Substitutions in an antibody Fv designed against Thoeris protein ThsB

The target is a bacterial Thoeris protein, ThsB, which contains a TIR-like domain. The site lies on a helical stretch and its neighbouring loops. All structures and binding outcomes described here are computed rather than measured.

Target sequence: MGAHLASLLDDLGGDMAKTRMFISFDYDHDDALKTLLVGQAKNPDSPFELADWSIKEHIDGDWKAKARTRIRAVDVVCVICGGQTDTAAGVSAELEIAKEEGKPHFLLNGYSGKEGKKPKAATAVDKVYEWTWENLKQLVGGAR

Starting design: VH: QITLKESGPTLVKPTQTLTLTCTVSGFSLTSYRVHWIRQPPGKALEWLGVIYRDGITDYNAAFMSRLTITKDNSKNQVVLTMNNMDPVDTATYYCARLNNDISSFDYWGQGTLVTVSS VL: DIQMTQSPSSLSASVGDRVTITCKASQDIYWGLAWYQQKPGKAPKLLIYDTSSRFTGVPDRFSGSGYGTDFTFTISSLQPEDIATYFCQQALSDTRTFGQGTKLEIK

Here is the predicted structure of the unmutated complex.
Amino acid sequence: MGAHLASLLDDLGGDMAKTRMFISFDYDHDDALKTLLVGQAKNPDSPFELADWSIKEHIDGDWKAKARTRIRAVDVVCVICGGQTDTAAGVSAELEIAKEEGKPHFLLNGYSGKEGKKPKAATAVDKVYEWTWENLKQLVGGAR
Amino acid sequence: QITLKESGPTLVKPTQTLTLTCTVSGFSLTSYRVHWIRQPPGKALEWLGVIYRDGITDYNAAFMSRLTITKDNSKNQVVLTMNNMDPVDTATYYCARLNNDISSFDYWGQGTLVTVSS
Amino acid sequence: DIQMTQSPSSLSASVGDRVTITCKASQDIYWGLAWYQQKPGKAPKLLIYDTSSRFTGVPDRFSGSGYGTDFTFTISSLQPEDIATYFCQQALSDTRTFGQGTKLEIK
Repeated sequence: MGAHLASLLDDLGGDMAKTRMFISFDYDHDDALKTLLVGQAKNPDSPFELADWSIKEHIDGDWKAKARTRIRAVDVVCVICGGQTDTAAGVSAELEIAKEEGKPHFLLNGYSGKEGKKPKAATAVDKVYEWTWENLKQLVGGAR
Repeated sequence: QITLKESGPTLVKPTQTLTLTCTVSGFSLTSYRVHWIRQPPGKALEWLGVIYRDGITDYNAAFMSRLTITKDNSKNQVVLTMNNMDPVDTATYYCARLNNDISSFDYWGQGTLVTVSS
Repeated sequence: DIQMTQSPSSLSASVGDRVTITCKASQDIYWGLAWYQQKPGKAPKLLIYDTSSRFTGVPDRFSGSGYGTDFTFTISSLQPEDIATYFCQQALSDTRTFGQGTKLEIK
């Protein structure tokens, strides 16, 4: 686990104003998109920091309870929508938990020029936003 | 002990179909995805395709019309099938495991040289 | 496809030298770059992922830097066991593409 999200959080040197963000993404298909978002969080002017530990490393029977605990600890949930996100049960469960917990959340389109698939728990009011640095900063700040 | 090993024919005639099997040990094909990558003699590595944990596949567009990747989770095997082989397809063929946490190939098979000639 | 261009194609250096290899992407790949070492007759081994993170067990003389399209791989003090070909690889798109390699020899 040494170089994952926990390593990125060690560089927090951070202003207490940074928004703590949980990434929900299709672990098997969209790992490169997670790499992109990790890179954006490293920008010095990033308004957000990424939450510790992906729950996907713990594929046991109690992962939903662990996911809920981690989602409660963050300020916002970012859902990355890729090509198979509509069948990614883990992503759908994480979005459902965010909704149940009243946690702010937003959906990003993972691939420019392609329509990202919404997770099953998403509804018509869950817009999929274009992934740009400007949009990401506004979405983290609460704009919808 | 994580290992991957490619097996299959080392000589194939033009137009024939190549079938290579990657046998894995030390991890489950339900937990990690496996890619096929080849290296023509003296040239760069060339990504061929992937089979994901859920069985979905994706192929390099240059090869997709003649390439099929399948797997059998219970046998720990991933199979590459490539139709209509040509001498330009002569290469060392590798299977490799992708570590999703780092989005990189952390373990590779030793490779098998496949020669395509009359 | 994202093209990866490495330079130099070959390099000869002495033990203790600093060695630098560059890799250029044809489009923005952000931090999505890995470096591999391939010794003669062997499969590649992962050294660096996410541009600058060393894989488990990789000595700290190996480092990487860069962002966007221009990336650098450095061996701070060359050792005899570092004779190999080194490849960069972009990890951003589904079609994973590799640099053509840099063959490193020791004088």

Binder residues are labelled HC (heavy chain) or LC (light chain). Numbering runs sequentially along each chain and follows no antibody scheme.

In the starting model, HC Arg33 and LC Arg96 form salt bridges with target Asp31, and HC Arg53 forms one with target Asp28. HC Tyr52 rests against target Asp28 and His29, while HC Asn100 and Asp101 hydrogen-bond to target Tyr27. Along the helix, LC Tyr30 meets target Leu36 and LC Trp31 meets target Gly39.

(1) With HC p.Tyr52Trp + LC p.Leu92Phe, predicted affinity falls below that of the starting design. Both side chains grow, one where HC Tyr52 lies against target Asp28 and His29, the other where LC Leu92 grazes target Ala32 and Leu36. Crowding is possible, but the variant yields no reliable model in which to check it.

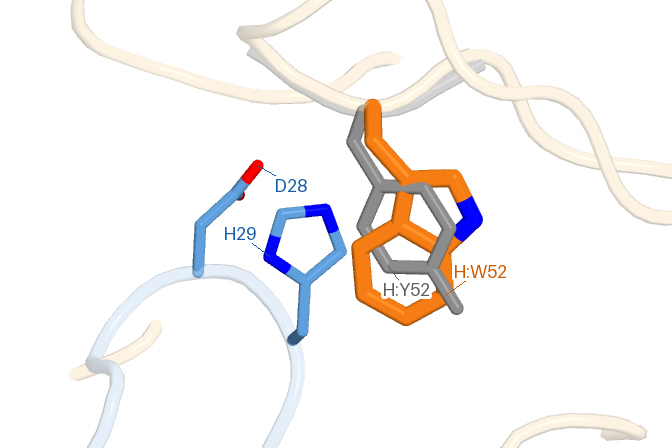
HC p.Tyr52Trp is shown beside target Asp28 and His29, with the old side chain gray, the new one orange and target residues blue. Throughout, dashed lines are the polar contacts of just the one model drawn; the text goes by what most predictions agree on, which may be fewer bonds.

(2) The HC p.Ile56Asn + HC p.Asn100His + LC p.Trp31Asp variant is predicted to bind less strongly than the starting design. It replaces HC Asn100, whose compact amide suits its hydrogen bonds to the target backbone at Tyr27 and Asp28. It also puts polar groups in place of the ring over target Gly39 and the isoleucine near target His29 and Gln84. The new arrangement is uncertain, and no single substitution can be blamed.

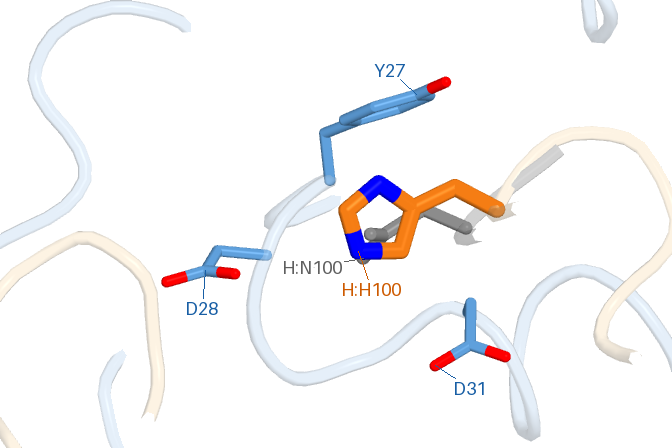
HC p.Asn100His is shown with target Tyr27, Asp28 and Asp31.

(3) For HC p.Arg33Lys + HC p.Asn100Asp + HC p.Asp101Asn, the computed verdict is a large loss against the starting design. The original residues make polar contacts with target Tyr27, Asp28, Asp31 and Lys34. Each exchange looks conservative, yet lysine lacks arginine's broad array of hydrogen-bond donors, and the other two shift a negative charge within CDR-H3. Disruption of this network is only an inference, since the variant cannot be placed reliably.

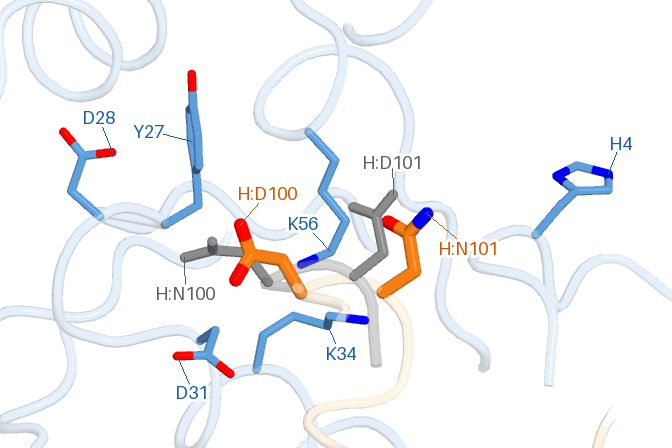
HC p.Asn100Asp + HC p.Asp101Asn is shown with target His4, Tyr27, Asp28, Asp31, Lys34 and Lys56.

(4) With HC p.Leu98Tyr + LC p.Ala91Met + LC p.Asp94Ser, affinity is expected to increase, making this the best design so far. HC Tyr98 hydrogen-bonds to and lies against target Asp31, which leucine only brushes. LC Met91 lightly touches target Ala32 and Thr35, LC Ser94 gives up a faint contact with target Tyr111, and the unchanged LC Leu92 settles against target Leu36. All three substitutions carry forward, with their individual contributions unresolved.

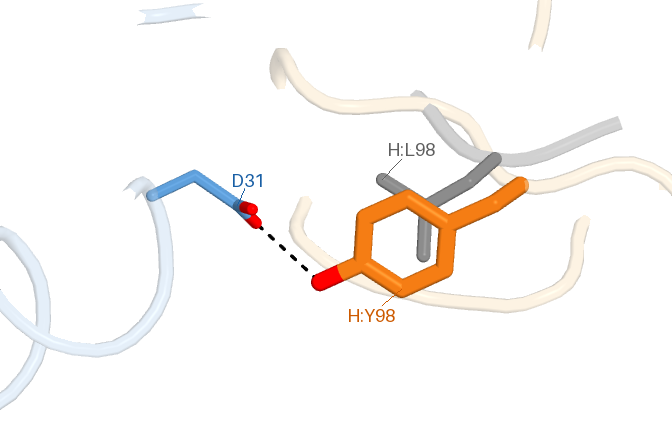
HC p.Leu98Tyr is shown with target Asp31.

(5) The HC p.Ile56Lys + LC p.Leu92Val variant is modelled as binding less strongly than variant 4. HC Lys56 keeps the isoleucine's contact with target Gln84 and adds a hydrogen bond. LC Val92 only skims target Ala32 and Thr35, whereas leucine sits against target Thr35 and Leu36. The cost of partly burying a lysine may outweigh its new bond, though the two substitutions are not separated.

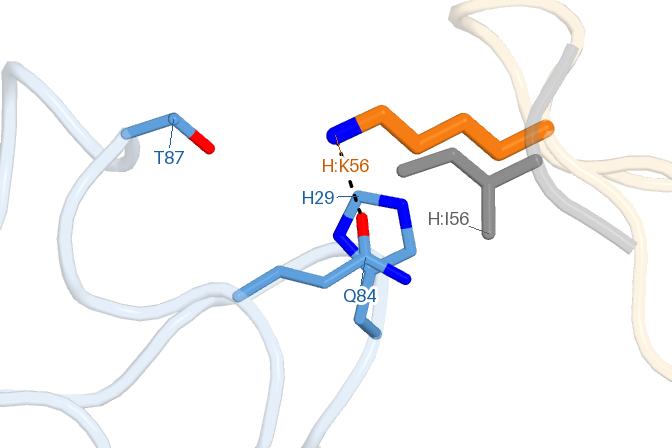
HC p.Ile56Lys is shown with target His29, Gln84 and Thr87.

(6) For HC p.Tyr52His + HC p.Ile56Leu + HC p.Tyr98Lys, the prediction is a large loss relative to variant 4. The tyrosines that contact target Asp28, His29 and Asp31 are removed, and the side chain against target Gln84 changes shape. Lysine might seem a natural partner for target Asp31, but no dependable structure emerges to show such a pairing.

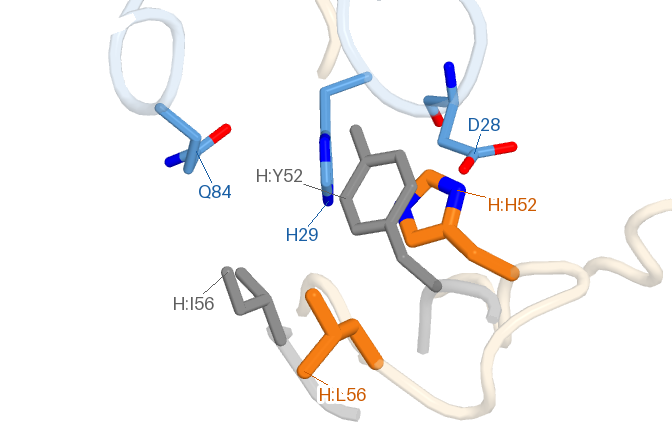
HC p.Tyr52His + HC p.Ile56Leu is shown with target Asp28, His29 and Gln84.

(7) With HC p.Tyr98Phe + LC p.Trp31Asn, predicted affinity stays about level, and variant 4 is retained. Lacking the hydroxyl, HC Phe98 touches target Asp31 without a hydrogen bond, while LC Arg96 gains a salt bridge to that residue. LC Asn31 keeps contact with target Lys42 but loses target Gly39. Neither the hydroxyl nor the tryptophan appears essential, although opposing effects could cancel.

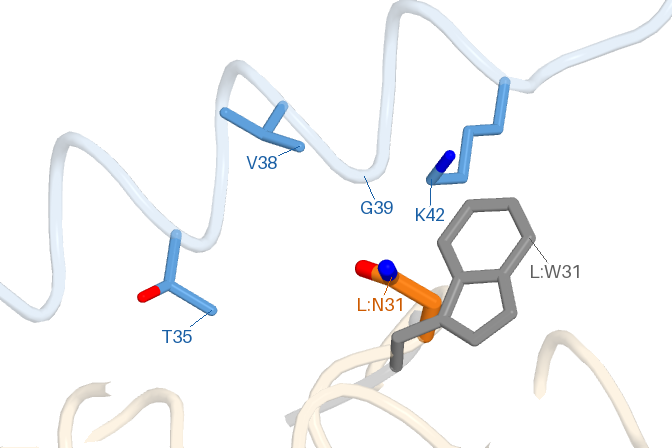
LC p.Trp31Asn is shown with target Thr35, Val38, Gly39 and Lys42.

(8) The HC p.Tyr98His + LC p.Met91Ile variant is expected to bind about as strongly as variant 4. HC His98 preserves the hydrogen bond to target Asp31 with less packing. Branched LC Ile91 fits more closely against target Ala32 and Thr35 than methionine does, and HC Arg33 gains a salt bridge with target Asp28. The added contacts bring no clear net benefit, and neither substitution is kept.

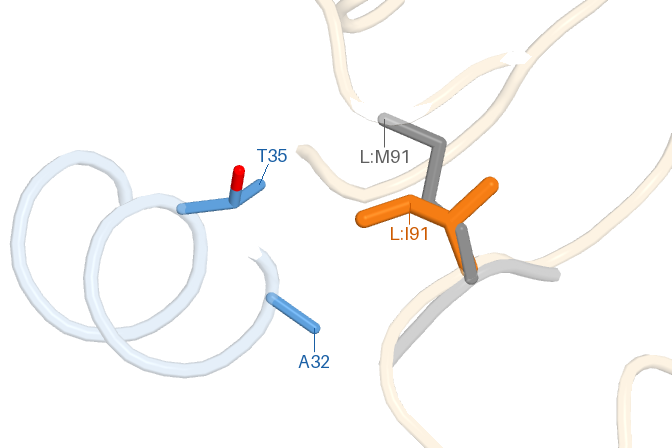
LC p.Met91Ile is shown with target Ala32 and Thr35.

(9) For HC p.Tyr52Asn + HC p.Asp101Trp, the computed result is a large loss against variant 4. The ring against target Asp28 and His29 is removed, and a bulky indole replaces the aspartate that hydrogen-bonds to target Tyr27. Either could disturb the fit to this loop, but the model is too uncertain to tell.

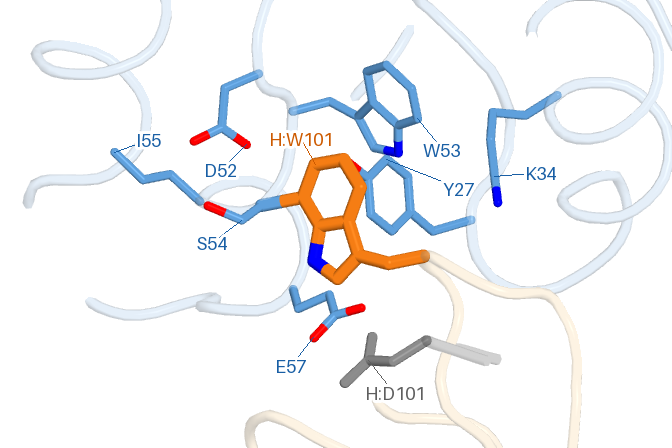
HC p.Asp101Trp is shown with target Tyr27, Lys34, Asp52, Trp53, Ser54, Ile55 and Glu57.

(10) With LC p.Trp31Thr + LC p.Leu92Val, affinity is predicted to rise above that of variant 4. LC Thr31 retains contact with target Lys42 but not Gly39, and LC Val92 touches the helix more lightly than leucine. Meanwhile LC Asp50 gains a salt bridge with target Lys42, and the framework residue LC Tyr67 comes against the same lysine. Removing the indole may give these neighbours room, although asparagine does not produce these contacts in variant 7. Both substitutions carry forward into the best design so far.

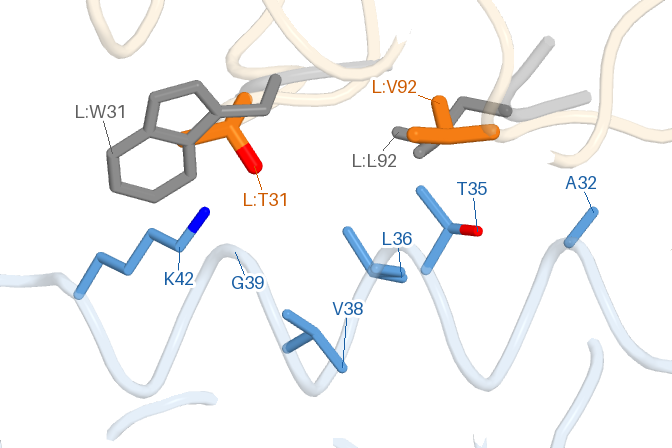
LC p.Trp31Thr + LC p.Leu92Val is shown with target Ala32, Thr35, Leu36, Val38, Gly39 and Lys42.

(11) The HC p.Tyr52Ala + HC p.Asn100Asp variant is predicted to bind less strongly than variant 10. HC Ala52 still meets target Asp28 but no longer covers target His29. HC Asp100 forms a salt bridge with target Lys56 while losing the asparagine's hydrogen bonds to target Asp31 and the Tyr27 backbone, consistent with a carboxylate's inability to donate them. HC Ile56, Asp101 and Ser103 also lose contacts, and gains at HC Arg33 and Arg53 apparently fail to compensate.

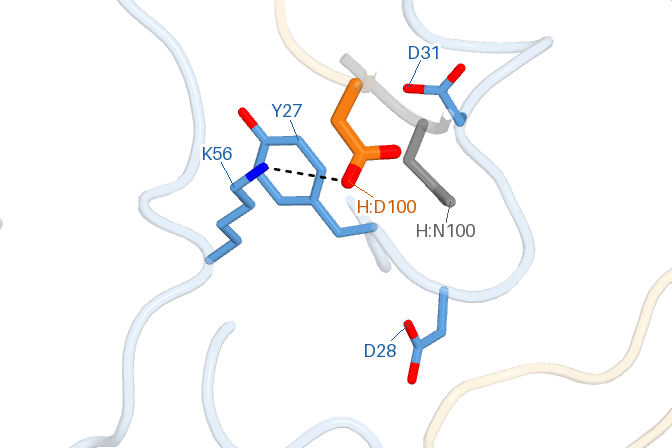
HC p.Asn100Asp is shown with target Tyr27, Asp28, Asp31 and Lys56.

(12) For HC p.Tyr98Leu + LC p.Met91Ala, the computed verdict is a gain over variant 10, and both restored starting residues enter the best design so far. HC Leu98 gives up the hydrogen bond to target Asp31, and LC Ala91 grazes the helix much as methionine does. HC Asn100 and Ser103 each lose a hydrogen bond too. In return, HC Asp101 closes against target Tyr27 and bonds through its backbone to target Lys34, while HC Ser103 settles on target Asp31. The smaller residues may let CDR-H3 sit better.

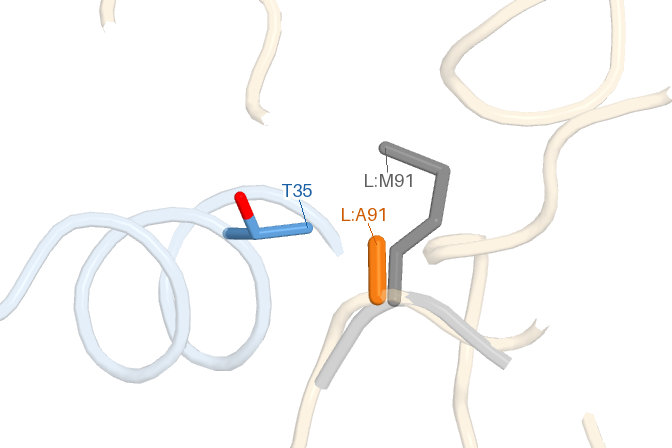
LC p.Met91Ala is shown with target Thr35.

(13) With HC p.Arg53Asn + HC p.Ile56Val + LC p.Gly32Leu, predicted affinity drops far below that of variant 12. Neutral HC Asn53 exchanges the salt bridge to target Asp28 for a hydrogen bond and packing, and the shorter HC Val56 scarcely reaches target Gln84. LC Leu32 adds bulk against target Thr35 and Leu36, while HC Asp101 and Ser103 lose their recently gained contacts. Lost charge pairing and a displaced interface are both plausible causes.

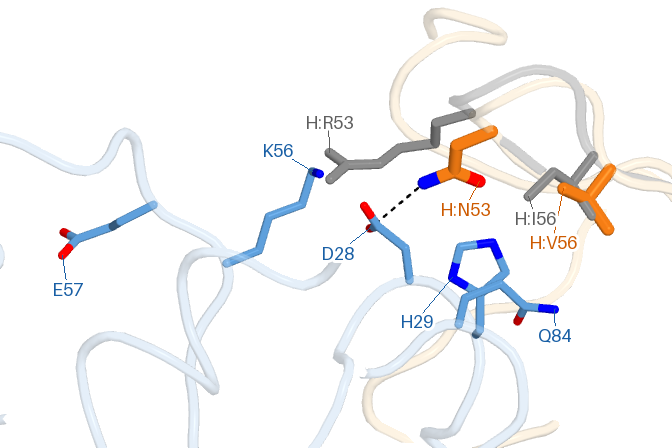
HC p.Arg53Asn + HC p.Ile56Val is shown with target Asp28, His29, Lys56, Glu57 and Gln84.

(14) The LC p.Thr31Gln + LC p.Asp50Ile variant is expected to bind far less strongly than variant 12. LC Gln31 contacts target Gly39 and Lys42, as threonine does in that design. Nonpolar LC Ile50, however, loses the salt bridge to target Lys42 and makes no consistent contact. That lost bridge is the likelier cause, although HC Asp101 also loses packing against target Tyr27.

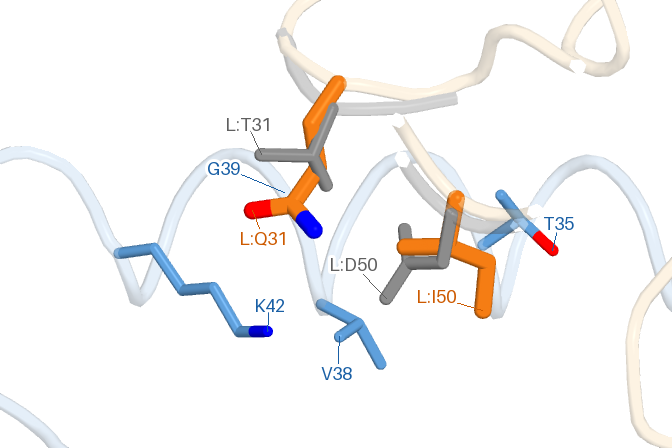
LC p.Thr31Gln + LC p.Asp50Ile is shown with target Thr35, Val38, Gly39 and Lys42.

(15) For HC p.Tyr52His + HC p.Asp54Asn + HC p.Asn100Arg, the prediction is a large loss against variant 12. HC His52 trades packing on target Asp28 for a bond to its backbone, and HC Asn54 loses the hydrogen bond to target His29. HC Arg100 forms salt bridges with target Asp28 and Glu57 but gives up the bond to the target Tyr27 backbone. HC Asp101 also loses packing on that tyrosine. New charge pairs seem not to replace a close fit to this loop.

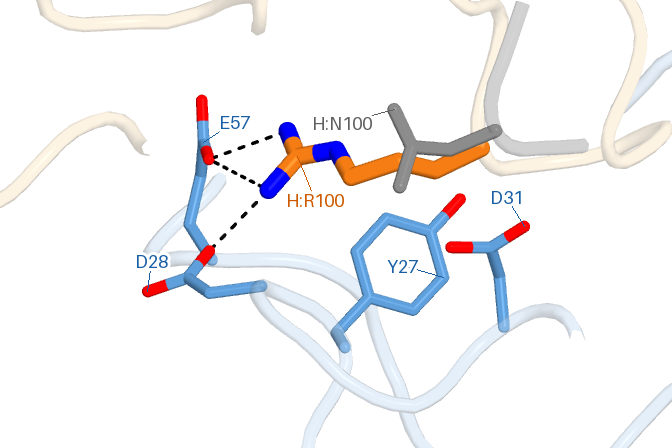
HC p.Asn100Arg is shown with target Tyr27, Asp28, Asp31 and Glu57.

Variant 12 is the best design overall, with a confidently modelled interface and far better predicted binding than the start. Its net change is LC p.Trp31Thr + LC p.Leu92Val + LC p.Asp94Ser, none of which is tested alone.

Final design: VH: QITLKESGPTLVKPTQTLTLTCTVSGFSLTSYRVHWIRQPPGKALEWLGVIYRDGITDYNAAFMSRLTITKDNSKNQVVLTMNNMDPVDTATYYCARLNNDISSFDYWGQGTLVTVSS VL: DIQMTQSPSSLSASVGDRVTITCKASQDIYTGLAWYQQKPGKAPKLLIYDTSSRFTGVPDRFSGSGYGTDFTFTISSLQPEDIATYFCQQAVSSTRTFGQGTKLEIK

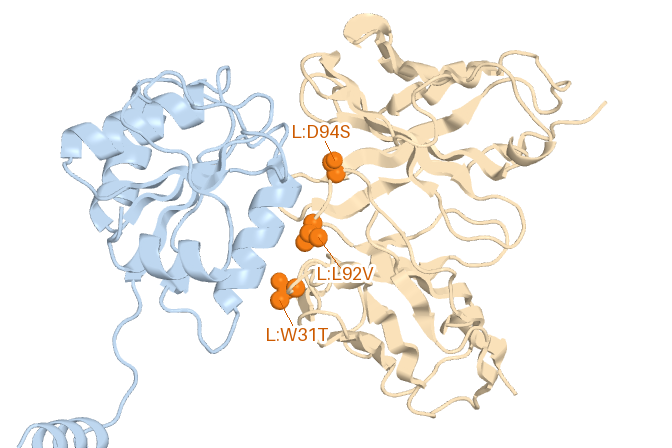
The final complex is shown with the target pale blue, the binder pale orange and side chains that differ from the start as orange spheres.

The predictions favor a binder that complements the target's charges: HC Arg33 and LC Arg96 for target Asp31, HC Arg53 for target Asp28, and LC Asp50 for target Lys42. From target Tyr27 to Asp31, they favor an aromatic HC Tyr52 and compact hydrogen-bonding residues, namely HC Asp54, Asn100, Asp101 and Ser103, with nonpolar HC Ile56 against target Gln84. Along the helix, they favor the rings of LC Tyr30 and Tyr67, accompanied by modest side chains at LC 31, 91, 92 and 94. HC 98 tolerates several residues and needs no hydrogen bond to the target. Although every variant combines substitutions, the predictions argue against removing these salt bridges, enlarging HC 100, HC 101 or LC 32, and adding contacts at the expense of the fit around target Tyr27.